# Nanobody variants against an MmcQ/YjbR family DNA-binding protein

The nanobody covered a mostly helical surface of its target, an MmcQ/YjbR family DNA-binding protein from Actinomycetota. A central helix presented small residues at one end and glutamates, a tryptophan and an arginine farther along. It was flanked by a nonpolar patch near the N-terminus and an aspartate-rich tail.

Target sequence: MSSDDDVRRLALALPETEERTAYGTPAFYVGKKMFARFHDQPGVLVCWRADLGEREALLQGEPEAFFTTPHYDGHPSVLVRLEAVSTARLGEVLQEAWRARATKRILRDADADADADTDTDTD

Starting nanobody: QLQLVESGGGLVQAGGSMRLSCAASGSYRDRYDGWHRQAPGKQRELVAAIFLRVPFYDDSVKGRFTISRDNTKNTVYLQMNSLKVEDTAVYYCARVVYAGGGRYEYWGQGTQVTVSS

Numbering is sequential along each chain, with no antibody scheme applied. All structures and binding outcomes here were computed, and none was measured.

## CDR1 and CDR2 around target R99

Round 1 made D30S+G101E in the starting design. Binder D30 had formed a salt bridge with target R99, close to the like-charged target D111, while G101 in CDR3 had no steady partner. I'd call the pair a loser for predicted binding. The variant could not be placed reliably. Losing the bridge may have hurt, as may adding a glutamate near an acidic target.

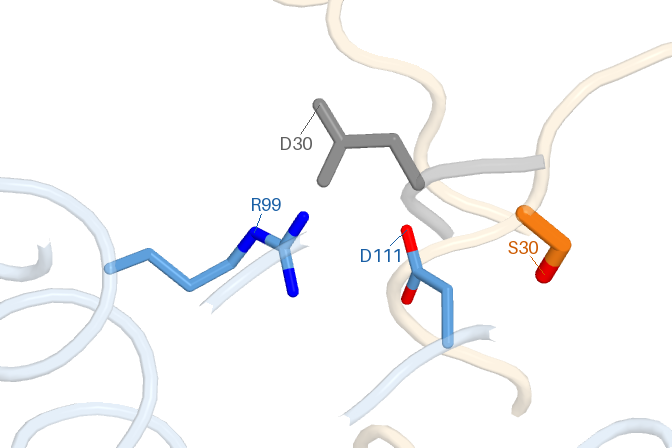
D30S overlaid on the earlier pose, with the old side chain gray, the new one orange and target R99 and D111 blue. In every panel, a dashed line is a polar contact in that particular model; only those that persist from model to model count as bonds in the text.

Round 2 tried D30W+V54M, replacing the same aspartate and a CDR2 valine that rested on target A13. The predicted affinity trailed that of the current lead. No dependable pose emerged, so lost charge pairing and added bulk were only possible explanations.

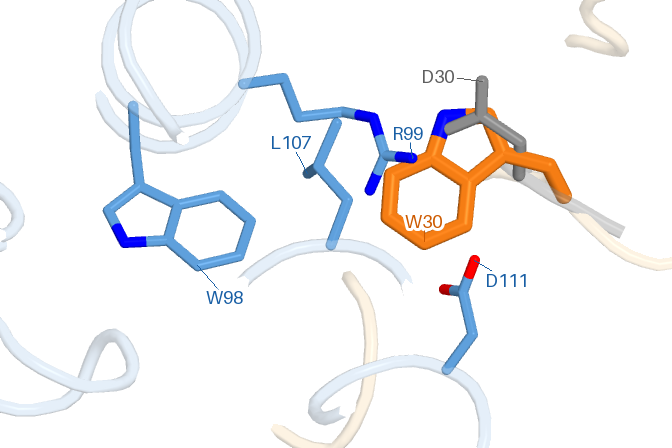
D30W overlaid on the earlier pose, with target W98, R99, L107 and D111.

Round 3 introduced L52H+D58M. Binder L52 had nestled against target W98, A110 and A114, and D58 had grazed target S86, T87 and A88. For this variant, modelled affinity fell relative to the current lead. Its placement was uncertain. A polar histidine might suit that nonpolar patch poorly, but neither mutation was tested alone.

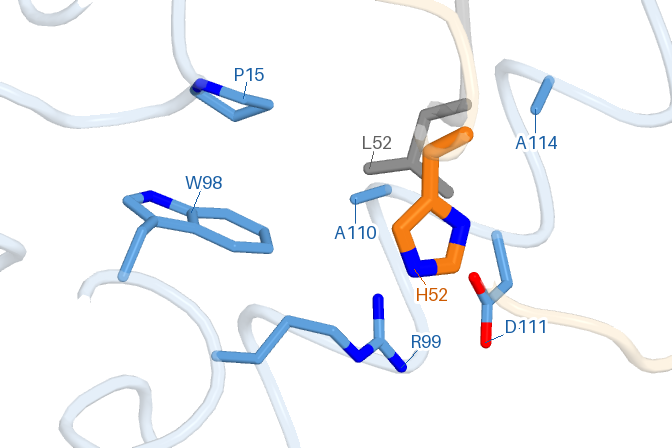
L52H overlaid on the earlier pose, with target P15, W98, A110 and A114.

## The glutamates of the central helix

Round 4 tested Y98W in CDR3, where the tyrosine had hydrogen-bonded to target Q95 and E96 and leaned on E96 and R99. Per the model, binding moved downward. The new contacts could not be trusted, but tryptophan is larger and lacks the hydroxyl, which may have mattered in this background.

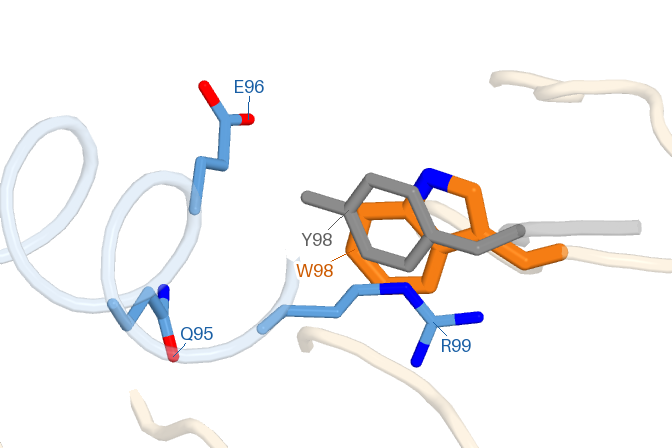
Y98W beside target Q95, E96 and R99.

Round 5 made Y32K in CDR1, replacing a tyrosine that lay against target E92 and hydrogen-bonded to it. Predicted binding was essentially unaffected, and the start remained the current lead. K32 formed salt bridges with target E92 and E96, and binder R29 gained one with target D111. However, binder R103 lost its bridge to E92, and binder D30 and Y98 lost some packing, so the changes may have cancelled.

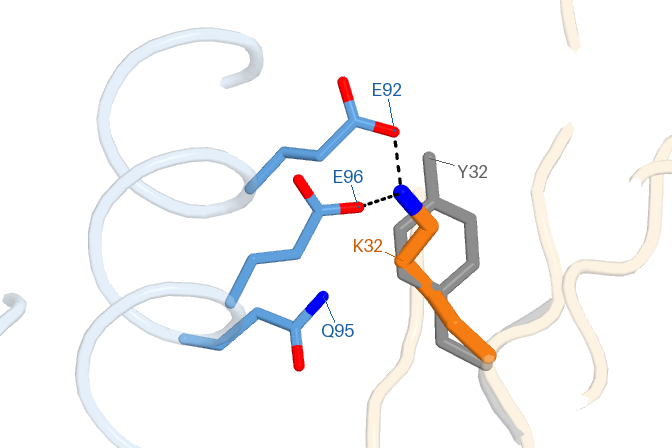
Y32K beside target E92, Q95 and E96.

## CDR2 along the helix and tail

Round 6 combined Y57L+D58T. Binder Y57 had used its backbone to hydrogen-bond with target T87 and A88, which D58 only brushed. I'd call this combination a loser for modelled binding. There was no reliable pose to inspect. Leucine keeps the same backbone groups, so any effect on those bonds was probably indirect.

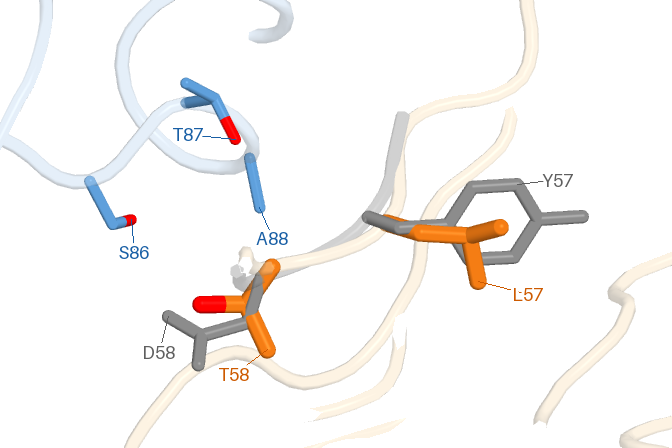
Y57L+D58T overlaid on the earlier pose, with target S86, T87 and A88.

Round 7 tried R53K+D58L. Binder R53 had lain along target D113, A114 and D117, forming a salt bridge with D117, while D58 sat at the rim. The expected affinity trailed that of the current lead. With the complex unresolved, no contacts explained the drop.

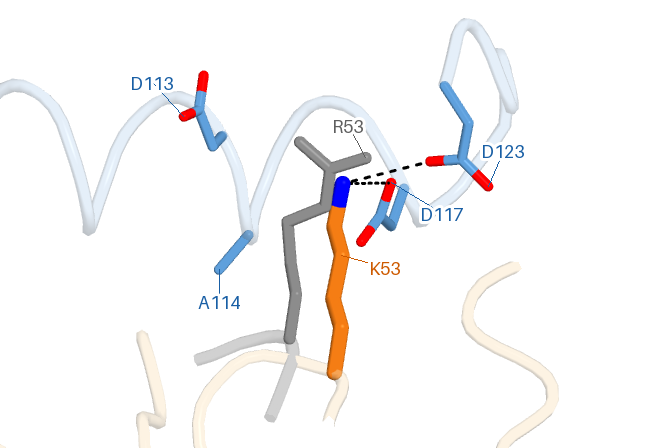
R53K beside target D113, A114, D117 and D123.

Round 8 made F51Q+Y57D. Binder F51 had sat among target L14, Q95, W98 and R99, and Y57 supplied the backbone bonds to target T87 and A88. For this variant, predicted affinity fell. No convincing pose was found. Replacing a central aromatic ring with an amide plausibly cost nonpolar contact, though Y57D could have contributed.

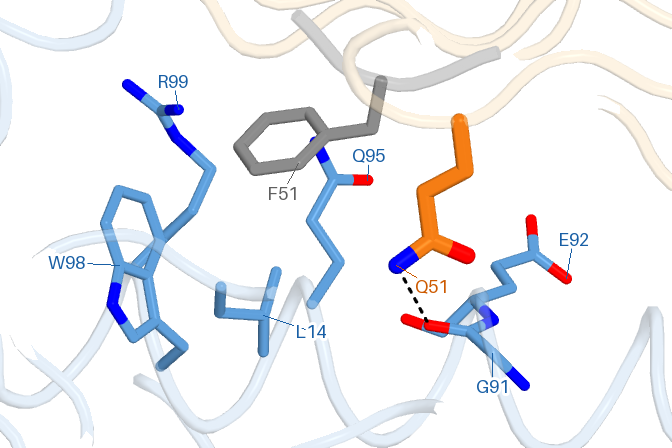
F51Q among target L14, Q95, W98 and R99.

## The face of the central helix

Round 9 tested Y32R, again replacing the tyrosine on target E92. Per the model, binding moved sharply upward, and the variant became the current lead. R32 lay against target E92 and E96, formed salt bridges with both and hydrogen-bonded to Q95. Binder R29 and N71 gained packing on the target's tail, while F51, L52 and Y98 lost some elsewhere. Lysine had brought the same charge without a gain, so arginine's reach and broad hydrogen-bonding head probably helped in this background.

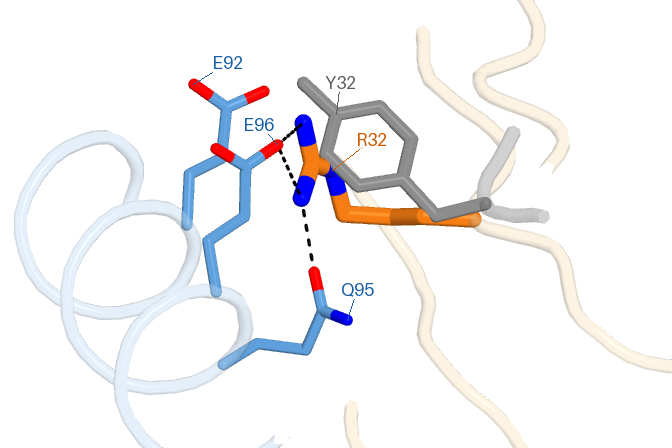
Y32R beside target E92, Q95 and E96.

Round 10 made F51L, removing the ring that now touched target L14, Q95 and W98. Predicted binding suffered badly, and the variant had no well-defined pose. Since leucine is also nonpolar, the site seemed to need the size or flat shape of phenylalanine.

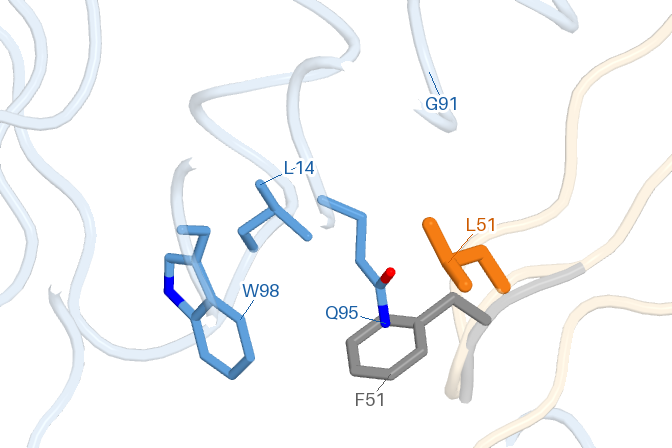
F51L among target L14, G91, Q95 and W98.

Round 11 paired F56I+Y98W. Binder F56 had covered target L10, A88 and G91, while Y98 hydrogen-bonded to target E96 and leaned on R99. I'd call the pair a winner for predicted binding, and both were carried forward. I56 contacted target A88, G91, E92 and Q95, and the new tryptophan lay on target E96 and R99. Binder F51 and L52 regained contact with target R99 and W98, respectively, though R32 lost its bond to Q95. Y98W alone had fared worse, so either F56I outweighed it or the changed surroundings, including R32, suited it better.

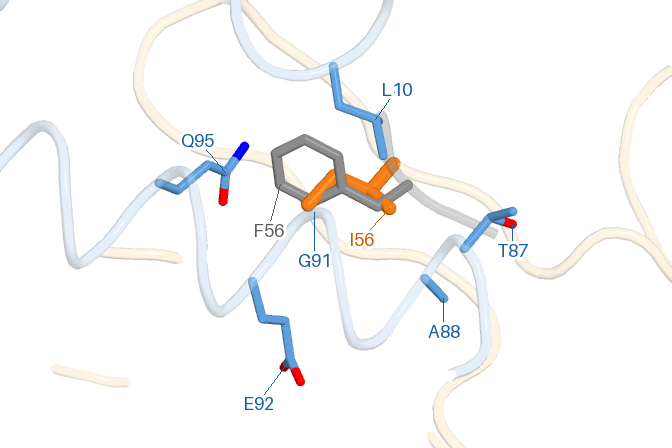
F56I among target L10, A88, G91, E92 and Q95.

Round 12 applied R53K+I56V. Binder R53 had engaged target D113 through a salt bridge and a backbone hydrogen bond and touched A114, while I56 lay on the central helix. The computed affinity exceeded that of the current lead, and both mutations were kept. K53 retained the bridge and touched target D117, and V56 covered just A88 and G91. Binder A49 and R103 gained contact with target E92 and E54, respectively. A smaller residue at 56 may have allowed closer seating, but its share was not isolated.

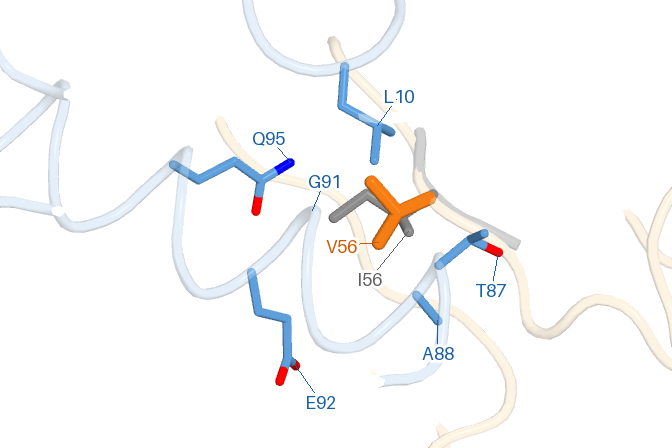
I56V among target A88, G91, E92 and Q95.

Round 13 tested R32K. The arginine had bridged target E92 and E96 while sitting near the positive target R89. For this variant, predicted affinity stayed about level, and R32 was retained. Lysine kept both bridges, lost packing on E92 and avoided R89. Less repulsion may have offset less contact in this background.

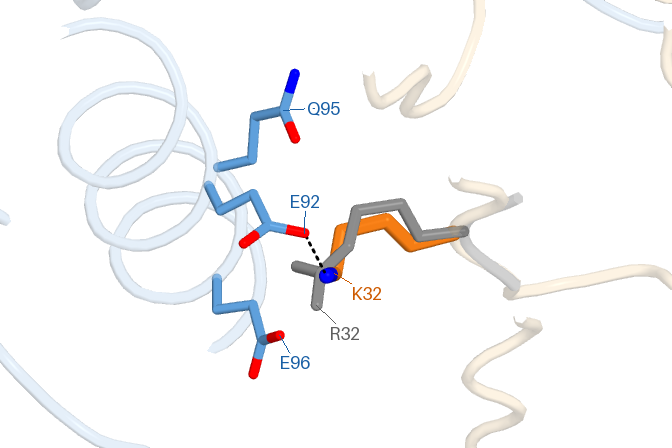
R32K beside target E92, Q95 and E96.

## The CDR loops between helix and tail

Round 14 made L52F+D58G. Binder L52 had fitted among target P15, W98, A110 and D111, and D58 skimmed target S86 and A88. Per the model, binding moved steeply downward. The pose shifted, with F52 meeting target L14, P15 and A110 and G58 making no steady contact. Binder A49 left target E92, and V54 lost its backbone bond to Q95. The ring may have displaced the binder, or glycine may have loosened CDR2.

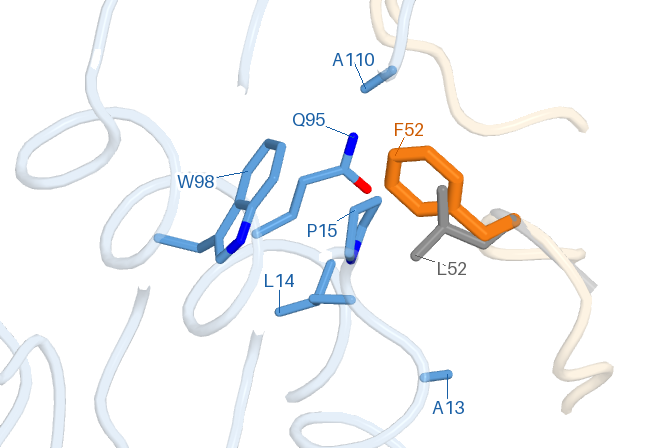
L52F with the old binder overlaid on the new pose, near target L14, P15, W98 and A110.

Round 15 tried D30Q, replacing the aspartate paired with target R99. Modelled binding suffered heavily. Q30 hydrogen-bonded to target R99 and D111, but the salt bridge was gone, as was packing by binder F51 on R99 and A49 on E92. Neutral hydrogen bonds apparently could not replace the charge pair.

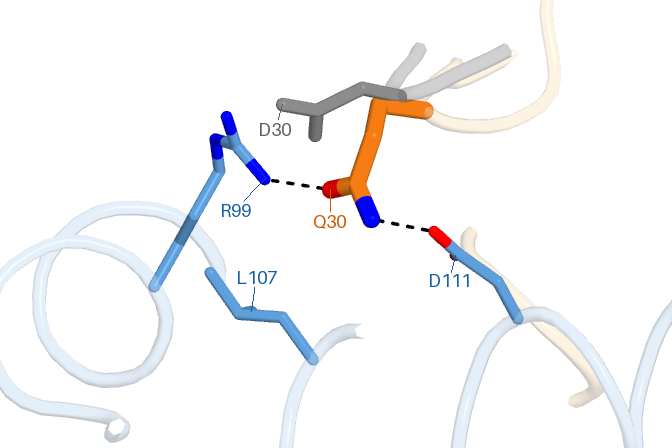
D30Q beside target R99, L107 and D111.

Round 16 combined D30E+D58N, changing that same partner of target R99 and the rim aspartate. I'd call this a loser for predicted binding by a wide margin. E30 kept the bridge but approached the negative target D111, N58 only grazed target A88, and binder A49 lost contact with E92. Glutamate's extra length may have brought repulsion, although D58N could share the blame.

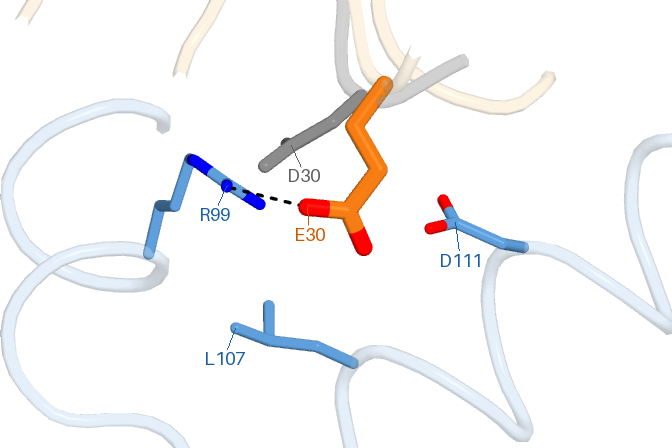
D30E beside target R99, L107 and D111.

Round 17 made Y28F+A99E. Binder Y28 had lightly touched target D115, and A99 had no steady partner. The predicted affinity roughly equalled that of the current lead, which stayed in place. Neither new residue made steady contact, suggesting tolerant positions, even though binder D30 neared target D111 and A49 left E92.

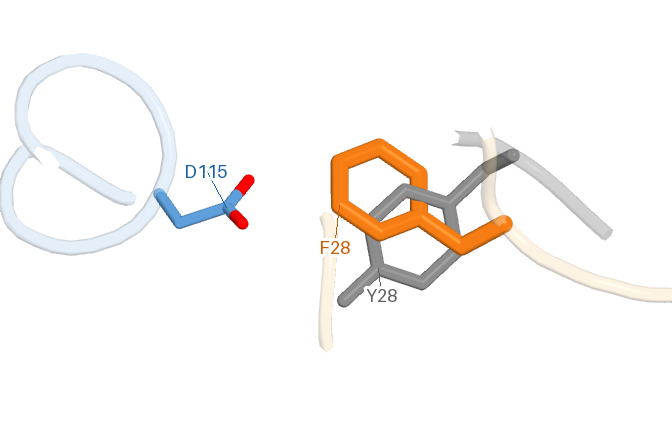
Y28F beside target D115.

Round 18 tested V54M+W98D. Binder V54 had touched target A13 and bonded through its backbone to Q95, while binder W98 covered target E96 and R99. For this variant, expected affinity fell far below that of the current lead. No trustworthy pose remained. Aspartate probably sacrificed aromatic contact and repelled target E96, but V54M was never tested separately.

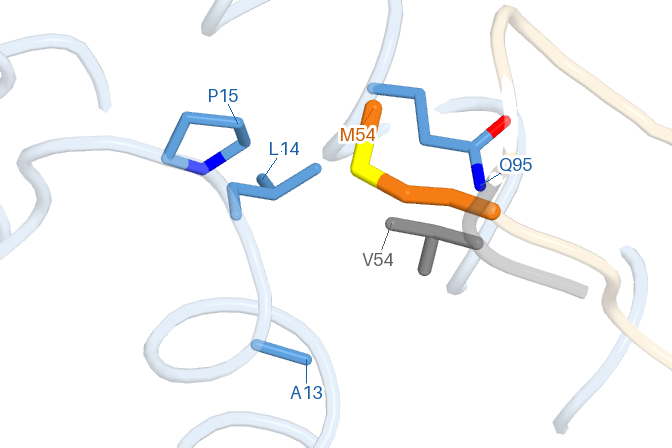
V54M among target A13, L14, P15 and Q95.

## The whole interface

The best design came from round 12 and carried Y32R+R53K+F56V+Y98W relative to the start. Its predicted binding was far better than the start's, and its interface was modelled with confidence.

Final nanobody: QLQLVESGGGLVQAGGSMRLSCAASGSYRDRRDGWHRQAPGKQRELVAAIFLKVPVYDDSVKGRFTISRDNTKNTVYLQMNSLKVEDTAVYYCARVVWAGGGRYEYWGQGTQVTVSS

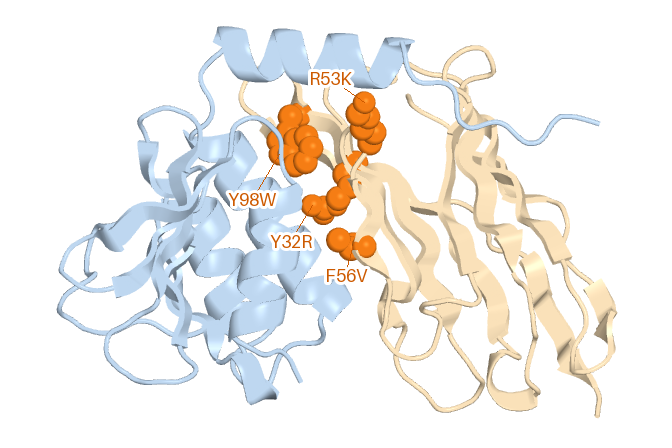
The final complex, with the target pale blue, the binder pale orange and side chains that differ from the start as orange spheres.

The predictions favored matched charges along the central helix. Binder position 32 did best with a long positive side chain spanning target E92 and E96. Arginine gave the large gain, and lysine matched it only in a later background. Position 30 favored aspartate, short and negative, against target R99.

Nonpolar contact was best supplied by binder F51, with L52 and V54 alongside and an aromatic residue at 98 over target E96 and R99. A small branched residue at 56 over target A88 and G91, lysine at 53 facing the acidic tail and tryptophan at 98 were favored only as members of pairs.

The predictions argued most directly against shrinking binder F51 or neutralizing D30. Paired mutations also cautioned against bulkier residues at 52 or 54, replacing Y57 and placing an acid at 98. Every variant that changed D58 fared worse, always alongside another mutation, so even this lightly contacting position should not be assumed free to vary.